A binder for this site on cystatin-B had to engage a chemically uneven surface, where a glycine-rich loop offering little but backbone lay beside aliphatic, aromatic and acidic side chains. The problem was to bury the nonpolar parts without stranding polar groups away from water. A script made substitutions in a nanobody, each time on the best design so far. All structures and binding effects were computed rather than measured.

Target sequence: MQSLVNWRVFISFLVIFYQQNVVEVEMCGGLTEVEQADEAVQKICDAMKPLAEQKTGRNFEVFTAENYKTQVVAGTNYFIKVYVGGNEYVHLRVYEKLPAYGGTLELTDLQHPKTQNDSIEYF

Starting nanobody: DVQLVESGGGLVQAGGSLRLSCAASGFTFSDYYMYWGRQAPGKGREWVSGISSSGGTQAYASSVKGRFTISRDNAKNTLYLQMNNLKPEDTALYYCARHKPPSPKSDYYWGQGTQVTVSS

Modelled complex:
Amino acid sequence: MQSLVNWRVFISFLVIFYQQNVVEVEMCGGLTEVEQADEAVQKICDAMKPLAEQKTGRNFEVFTAENYKTQVVAGTNYFIKVYVGGNEYVHLRVYEKLPAYGGTLELTDLQHPKTQNDSIEYF
Amino acid sequence: DVQLVESGGGLVQAGGSLRLSCAASGFTFSDYYMYWGRQAPGKGREWVSGISSSGGTQAYASSVKGRFTISRDNAKNTLYLQMNNLKPEDTALYYCARHKPPSPKSDYYWGQGTQVTVSS
């Protein structure tokens, strides 16, 4: 059994390895415990707000980060619970690149609508 | 003063192994994510591996996955990188870095590095 998977696995690596290998190492289910949002997390949300509005087709009068979880990658993935007014929330997934790769932020996904009772989960 | 001191580098033949250490002082080590990066001559810096503050989750660049293992000992304020099945392409200056999310700017701090040279 082990001998049958030996060199076939290497061929698979050619497809996923290529020039973008560092970003492909995102770990599923490896989120930290929840933390309360602070000014730094709110600044991340403010930078992502135009993209969130574009993806949802909404204009958010309120866009207040409440809490978040993180995941170690080649940088940091942030999973942020954002209050948008009423009993309505948006969960953002934001990738922060290491300084060596420009240190920029990227909105990689979002979930909407969410409610106050929805816990932050990996997506 | 914050210090990160890497050690354990050296000259090794292809297929060999090395274990790098990063001794940390001057900060609460257990509060920080820790990273290994490397820089080959004439190339940009490359992220190699990262580990959460508790050690509970790890991530690897695809070029080293299955060969390198990151670990930490928070009681000794030390970060490790076990490097197995080394290849000439792994030749680089290896350095550790700390980061405490969410701090997207200047909270990164890195050491001076330790040289790893893999002969073919």
């Amino acid at each position: 059994m082990q001998s049958l998977v030996n060199w076939r696995v290497f061929i698979s690596f050619l497809v996923i390895f290529y020039q973008q290998n560092v970003v492909e190492v995102e770990m599923c289910g490896g989120l930290t415990e929840v933390e309360q949002a602070d000014e730094a997390v709110q600044k991340i949300c403010d930078a992502m707000k135009p993209l969130a509005e574009q993806k949802t087709g909404r204009n958010f009068e309120v866009f207040t980060a409440e809490n978040y979880k993180t995941q170690v990658v080649a940088g940091t993935n942030y999973f942020i619970k954002v209050y948008v007014g009423g009993n309505e929330y948006v969960h953002l997934r934001v990738y922060e690149k290491l300084p060596a790769y420009g240190g920029t932020l990227e909105l990689t996904d979002l979930q909407h609508p969410k409610t106050q009772n929805d816990s932050i989960e990996y997506f | 003063d914050v210090q990160l001191v890497e050690s354990g580098g050296g000259l090794v033949q292809a297929g060999g192994s090395l274990r790098l250490s990063c001794a940390a002082s001057g900060f609460t080590f257990s509060d920080y994510y820790m990273y290994w990066g490397r820089q080959a001559p004439g190339k940009g810096r490359e992220w190699v591996s990262g580990i959460s503050s508790s050690g509970g989750t790890q991530a690897y660049a695809s070029s080293v996955k299955g060969r390198f293992t990151i670990s930490r000992d928070n009681a000794k304020n030390t970060l490790y990188l076990q490097m197995n099945n080394l290849k000439p392409e792994d030749t680089a200056l290896y350095y550790c870095a700390r980061h405490k999310p969410p701090s997207p700017k200047s909270d990164y701090y890195w050491g001076q590095g330790t040289q790893v040279t893999v002969s073919s």

Numbering ran sequentially along each chain, following no antibody scheme.

## Mutant 1: G50→R and A59→L

In the binder's CDR2, G50 grazed target V72, and A59 grazed V72 and V73. Under G50→R and A59→L, predicted affinity went down. The mutant could not be placed reliably on the target. Added bulk may have crowded the valines, though neither substitution was tested alone.

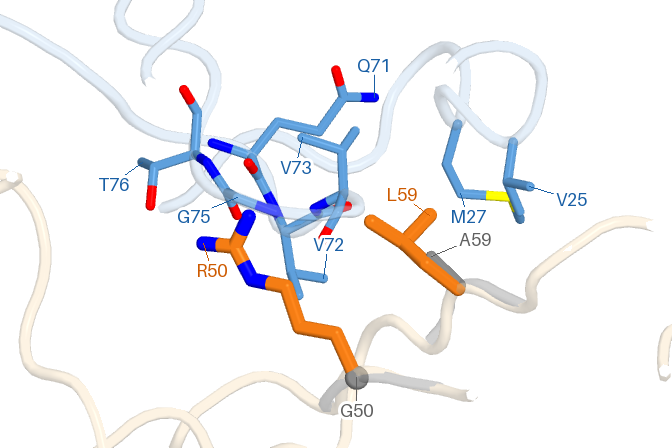
G50→R and A59→L laid onto the earlier pose, with old side chains in gray, new ones in orange and target residues, including V72 and V73, in blue. In every panel, a dashed line is a polar contact in that particular model; the description keeps to bonds found in a majority of the models.

## Mutant 2: Y33→T and Y35→S

In CDR1, Y33 lay against target T32 and V72 and hydrogen-bonded to T70, while Y35 met target L98 and bonded to the G75 backbone. With Y33→T and Y35→S present, the binder's hold was predicted to loosen. No dependable pose emerged. The short replacements kept hydroxyl groups but presumably lacked the rings' reach and surface.

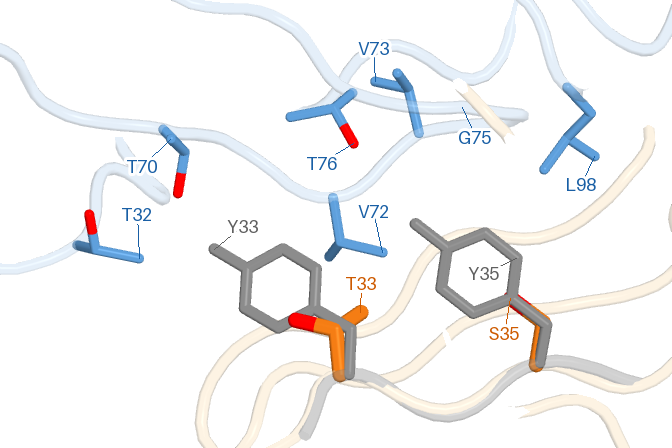
Y33→T and Y35→S laid onto the earlier pose, near target T32, T70, V72, G75 and L98.

## Mutant 3: Q58→I and K100→R

Q58 in CDR2 brushed target M27 and V72, and K100 in CDR3 had no lasting partner. Next to the starting design, the mutant carrying Q58→I and K100→R was predicted to bind about equally well, and it was not kept. Binder T57 gained contact with target V72, but I58 only skimmed target M27, C28 and G29 and R100 stayed unengaged, which may be why little changed.

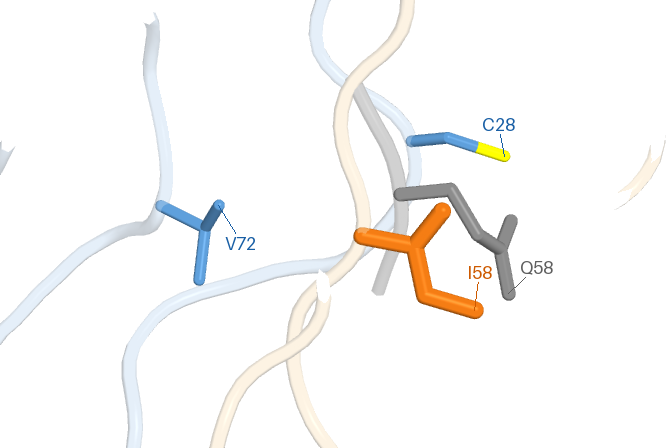
Q58→I beside target C28 and V72.

## Mutant 4: Q58→F and H99→Y

Q58→F replaced the same loosely engaged glutamine, and H99→Y replaced a CDR3 histidine in faint contact with target T76, Y78 and E96. With both made, binding was expected to be better, and this became the best design so far. F58 rested on target C28, while Y99 hydrogen-bonded to target E96 and covered L98 and P99; binder W47 lost its contact with that leucine. Either ring could have helped by filling underused space.

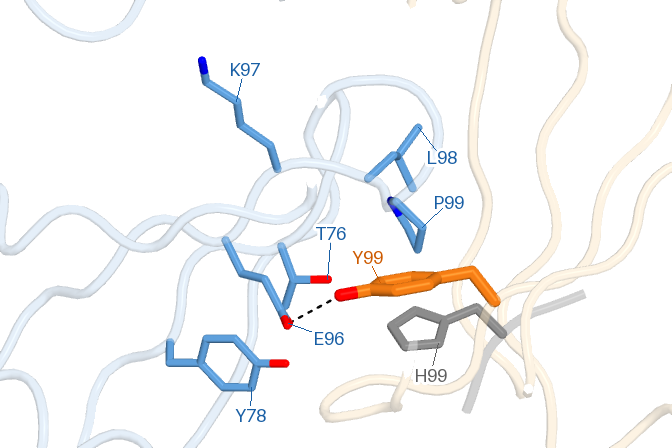
H99→Y among target T76, Y78, E96, L98 and P99.

## Mutant 5: Y99→R

Y99→R removed the tyrosine that spanned target E96, L98 and P99. Under this substitution, computed affinity fell. Arginine formed a salt bridge with E96 but gave up the nonpolar contacts, suggesting that charge pairing could not replace the ring's packing.

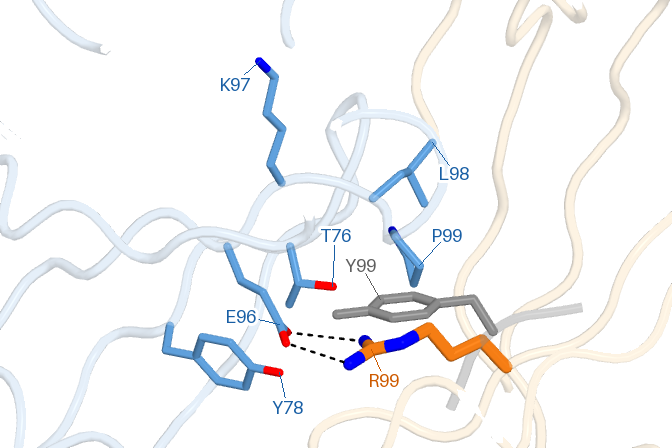
Y99→R near target E96, L98 and P99.

## Mutant 6: Y99→H

Y99→H returned the same tyrosine to histidine while leaving F58 in place. With histidine present, the modelled hold loosened. H99 scarcely reached target T76 and E96, and binder W47 lost its backbone hydrogen bond to target Y101. This reversal isolated a contribution from Y99, probably owed to its larger ring.

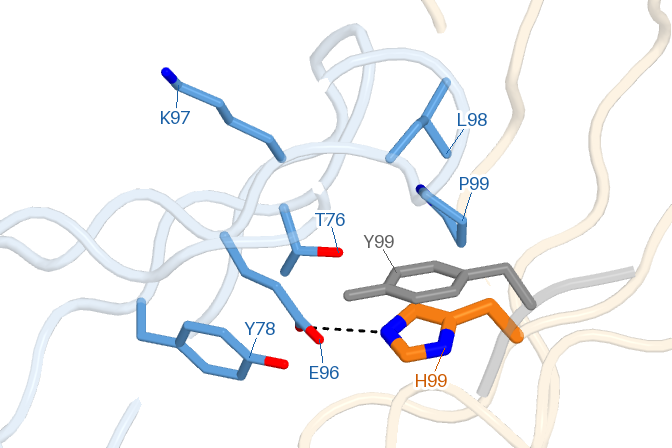
Y99→H near target T76, E96, L98 and P99.

## Mutant 7: T57→Q

T57 in CDR2 lay along target G29, G30 and L31. Next to the best design so far, the T57→Q mutant was predicted to bind better, and it was carried forward. Glutamine lay along target G30, L31 and T32, and binder W47 regained target L98. A polar side chain without threonine's β-branch may have fitted this loop more easily.

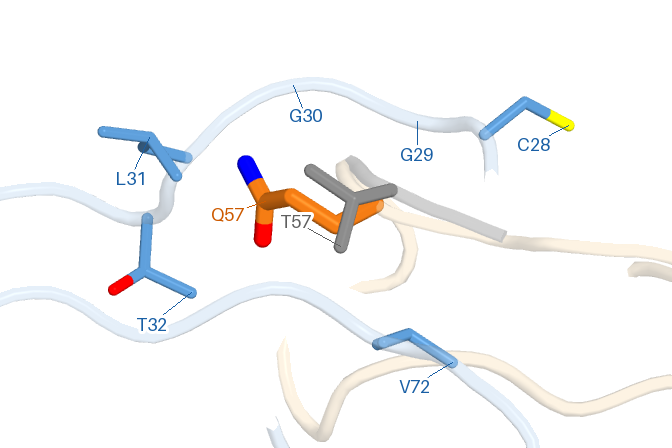
T57→Q beside target G29, G30, L31 and T32.

## Mutant 8: P101→V

P101 in CDR3 sat against target T76 and Y78. Once P101→V was made, binding was expected to improve, and the substitution was retained. Valine kept only Y78, and binder R45 lost a backbone hydrogen bond to target Y101, so the contacts did not explain the gain. Release from proline's backbone constraint was one possibility.

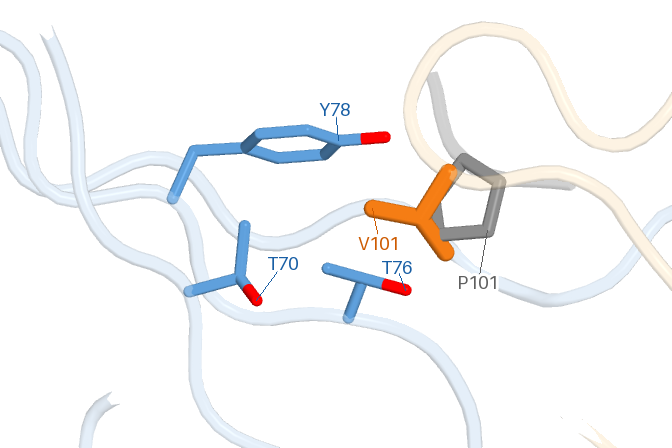
P101→V beside target T70, T76 and Y78.

## Mutant 9: S106→R

S106 in CDR3 made no persistent contact with the target. Under S106→R, predicted affinity dropped. Arginine found no partner either, while binder R45 and Q57 gained hydrogen bonds to target Y101 and G30, respectively. These contacts left the decline unexplained.

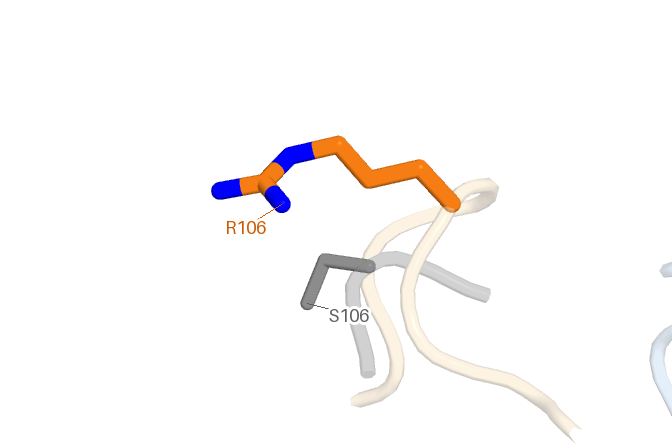
S106→R, with no target residue near enough to be drawn.

## Mutant 10: F58→I and K100→R

In the best design so far, F58 shared a backbone-to-backbone hydrogen bond with target G29, and K100 remained free. With F58→I and K100→R present, the hold was predicted to loosen greatly. Neither new residue engaged the target steadily, and binder Q57 traded target T32 for V72 and a bond to the G30 backbone. Loss of the G29 bond was a plausible cause, although this pair alone could not establish it.

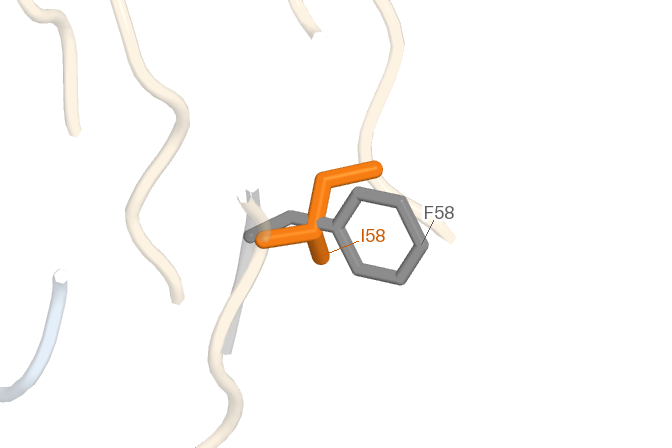
F58→I, with the old binder laid onto the new pose and no target residue near enough to be drawn.

## Mutant 11: F58→Q and V101→P

F58→Q and V101→P restored starting residues where the binder met target G29 and Y78. Next to the best design so far, this mutant was computed to bind far worse. Q58 only brushed target M27, C28 and G29, P101 again met target T76 and Y78, and binder P104 left target P99. Proline had already fared worse than valine, and weaker attachment to the glycine-rich loop may have added to the cost.

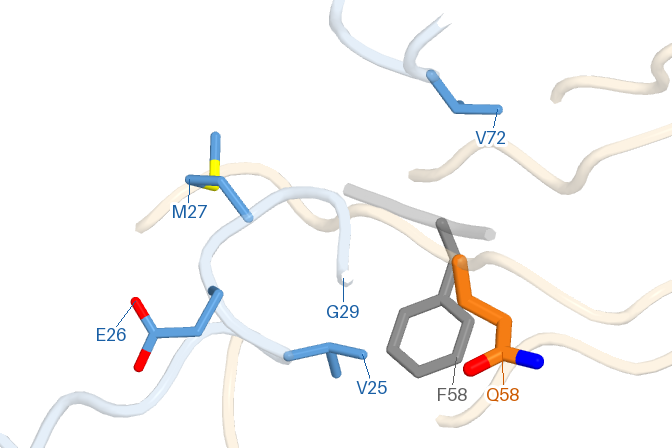
F58→Q near target M27, G29 and V72.

## Mutant 12: I51→F and P102→Q

I51 in CDR2 grazed target V72, whereas P102 in CDR3 nestled against target Y78 and the helical A40 and V41. With I51→F and P102→Q made, binding was expected to be much poorer. The pose shifted: F51 had no stable partner, Q102 merely skimmed target A40 and E96, and binder P104 lost target E96 and P99. New hydrogen bonds elsewhere did not compensate. An amide may have suited proline's nonpolar niche poorly, though F51 could also have contributed.

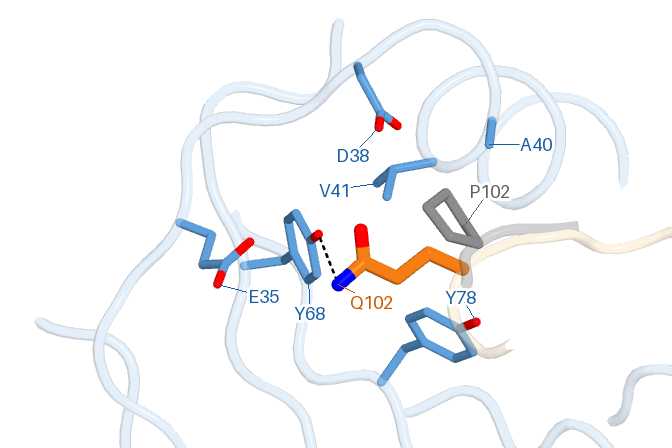
P102→Q near target A40, V41, Y68 and Y78.

## Mutant 13: Y35→T and P102→W

Binder Y35 leaned on target L98, and P102 occupied the niche formed by target A40, V41 and Y78. Under Y35→T and P102→W, predicted affinity fell steeply. No trustworthy pose was found, so lost packing at 35 and excess bulk at 102 both remained possible causes.

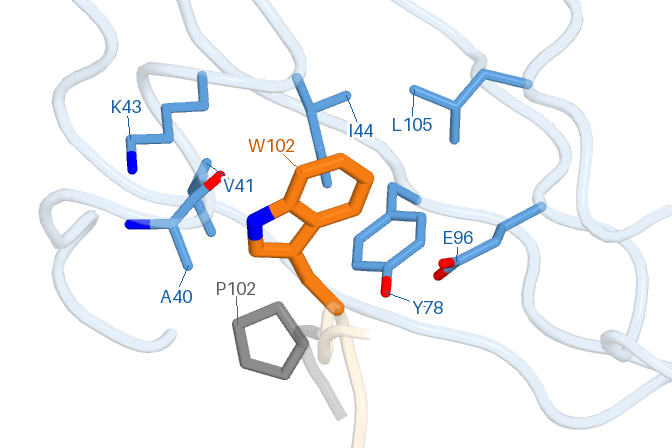
P102→W near target A40, V41, I44 and Y78.

## Mutant 14: Q57→V and F58→Q

Binder Q57 lay against target L31 and T32, beside the backbone bond from F58 to target G29. With Q57→V and F58→Q present, the modelled hold loosened sharply. Yet V57 contacted target G29, G30, T32 and V72, and Q58 preserved the bond, so the contacts gave no clear explanation. A β-branch at 57, the missing ring at 58, or both may have mattered.

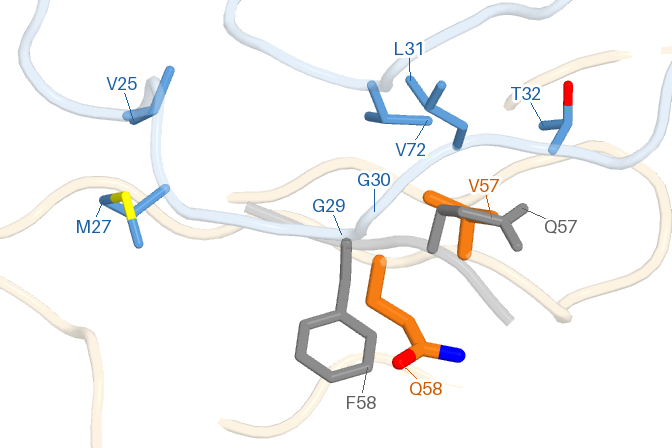
Q57→V and F58→Q beside target G29, G30, L31, T32 and V72.

## Mutant 15: K100→R

K100→R, this time alone, exchanged the binder's unengaged lysine for another cation. Next to the best design so far, the mutant was predicted to bind about as well, and it was not adopted. R100 also stayed free, while F58 gained a backbone bond with target C28. This pointed to F58→I as the main liability in mutant 10.

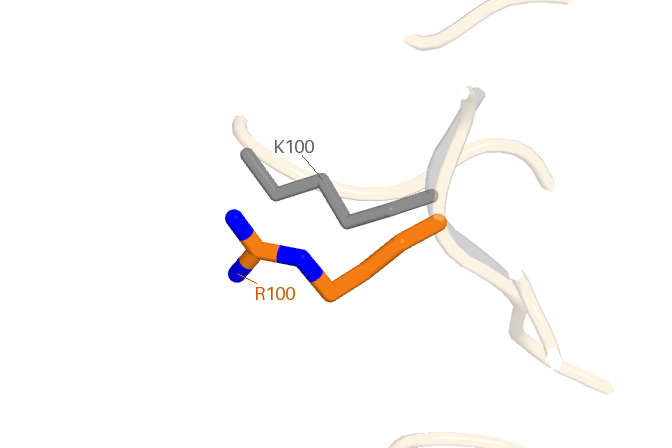
K100→R, with no target residue near enough to be drawn.

## Mutant 16: Q57→S

Q57→S shortened the side chain that rested on target L31 and T32. With this change made, binding was expected to be comparable, and glutamine stayed. Serine hydrogen-bonded to the backbones of target G30 and V72 and pressed against V72, while binder W47 lost its packing with target Y101. The two polar residues, neither β-branched, apparently served this position through different contacts.

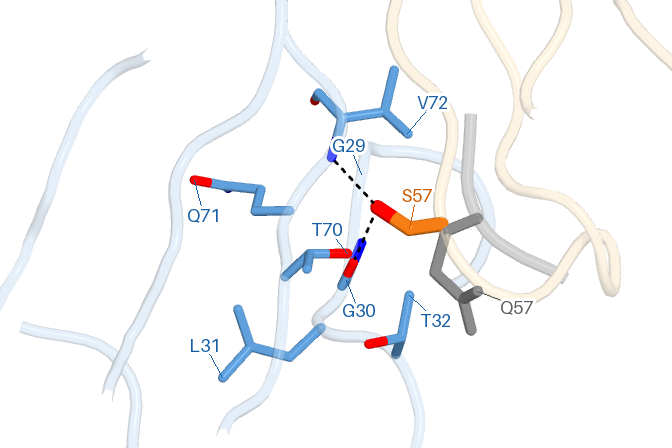
Q57→S beside target G30, L31, T32 and V72.

## Mutant 17: Y35→R and P104→V

Binder Y35 touched target L98, and P104 in CDR3 lay over target E96 and P99. Under Y35→R and P104→V, computed affinity declined greatly. R35 kept L98 and bonded to the target's G75 backbone, but V104 met target I44 and L105 instead of proline's partners. Binder W47 and Y99 lost their packing with target Y101 and L98, respectively, although Y99 recovered a bond to E96. CDR3 may have rearranged, but neither substitution could be singled out.

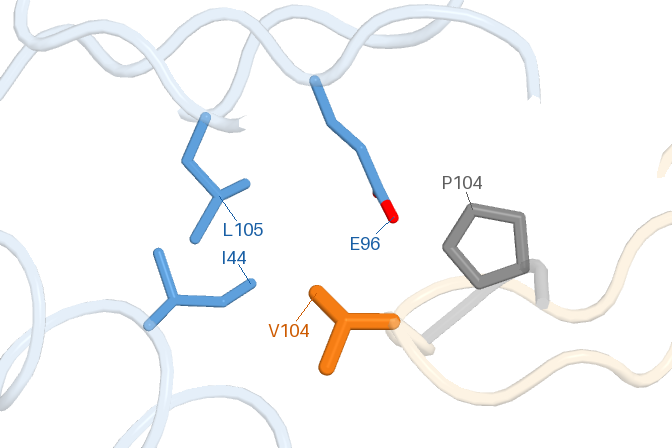
P104→V near target I44, E96 and L105, with the old binder laid onto the new pose.

## Mutant 18: P102→M

P102→M replaced only the proline seated against target A40, V41 and Y78. With methionine present, the hold was predicted to become far looser. The mutant had no reliable pose. Nonpolar character thus seemed insufficient, and proline's compactness or rigidity probably mattered, consistent with the glutamine and tryptophan mutants.

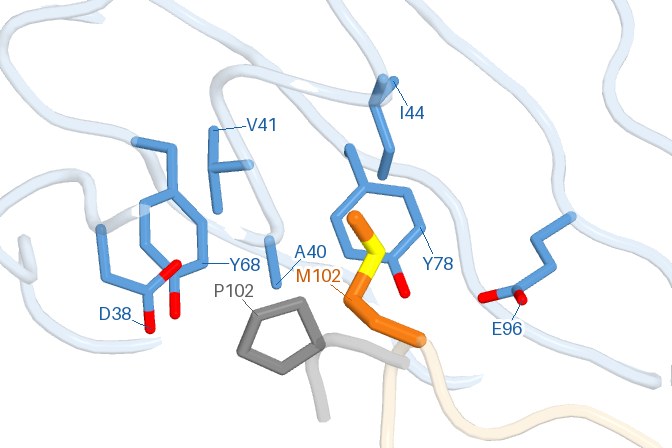
P102→M near target A40, V41, Y68 and Y78.

## What the target favored

The best design overall was mutant 8, which carried T57→Q, Q58→F, H99→Y and P101→V. It was predicted to bind far better than the starting nanobody, with moderate confidence in the modelled interface.

Final nanobody: DVQLVESGGGLVQAGGSLRLSCAASGFTFSDYYMYWGRQAPGKGREWVSGISSSGGQFAYASSVKGRFTISRDNAKNTLYLQMNNLKPEDTALYYCARYKVPSPKSDYYWGQGTQVTVSS

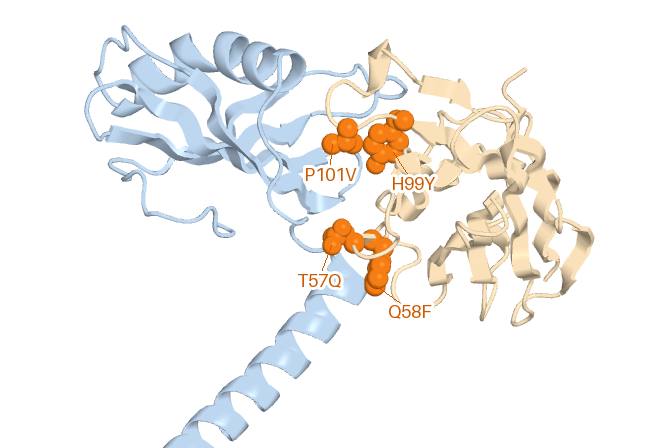
The whole final complex, with the target pale blue, the binder pale orange and the side chains changed from the start as orange spheres.

The predictions favored a binder that set aromatic rings against the target's nonpolar side chains. Binder Y33 covered target V72 and hydrogen-bonded to T70, framework W47 met target V73, A74 and Y101, and binder Y35 and Y99 converged on target L98. At 99, tyrosine was preferred to arginine or histidine, although its bond to target E96 was absent from the final model. Along the glycine-rich loop, the predictions favored phenylalanine at 58 and glutamine or serine at 57. In CDR3, they favored valine at 101 against target Y78 and proline at 102 against the helix, with less direct support for proline at 104.

They argued against replacing binder P102 or F58 and against arginine at 106, while arginine at 100 offered no gain. On the evidence of paired substitutions only, they also disfavored shrinking the CDR1 tyrosines or enlarging positions 50 and 59. An added salt bridge or hydrogen bond was, by itself, a poor guide to predicted affinity.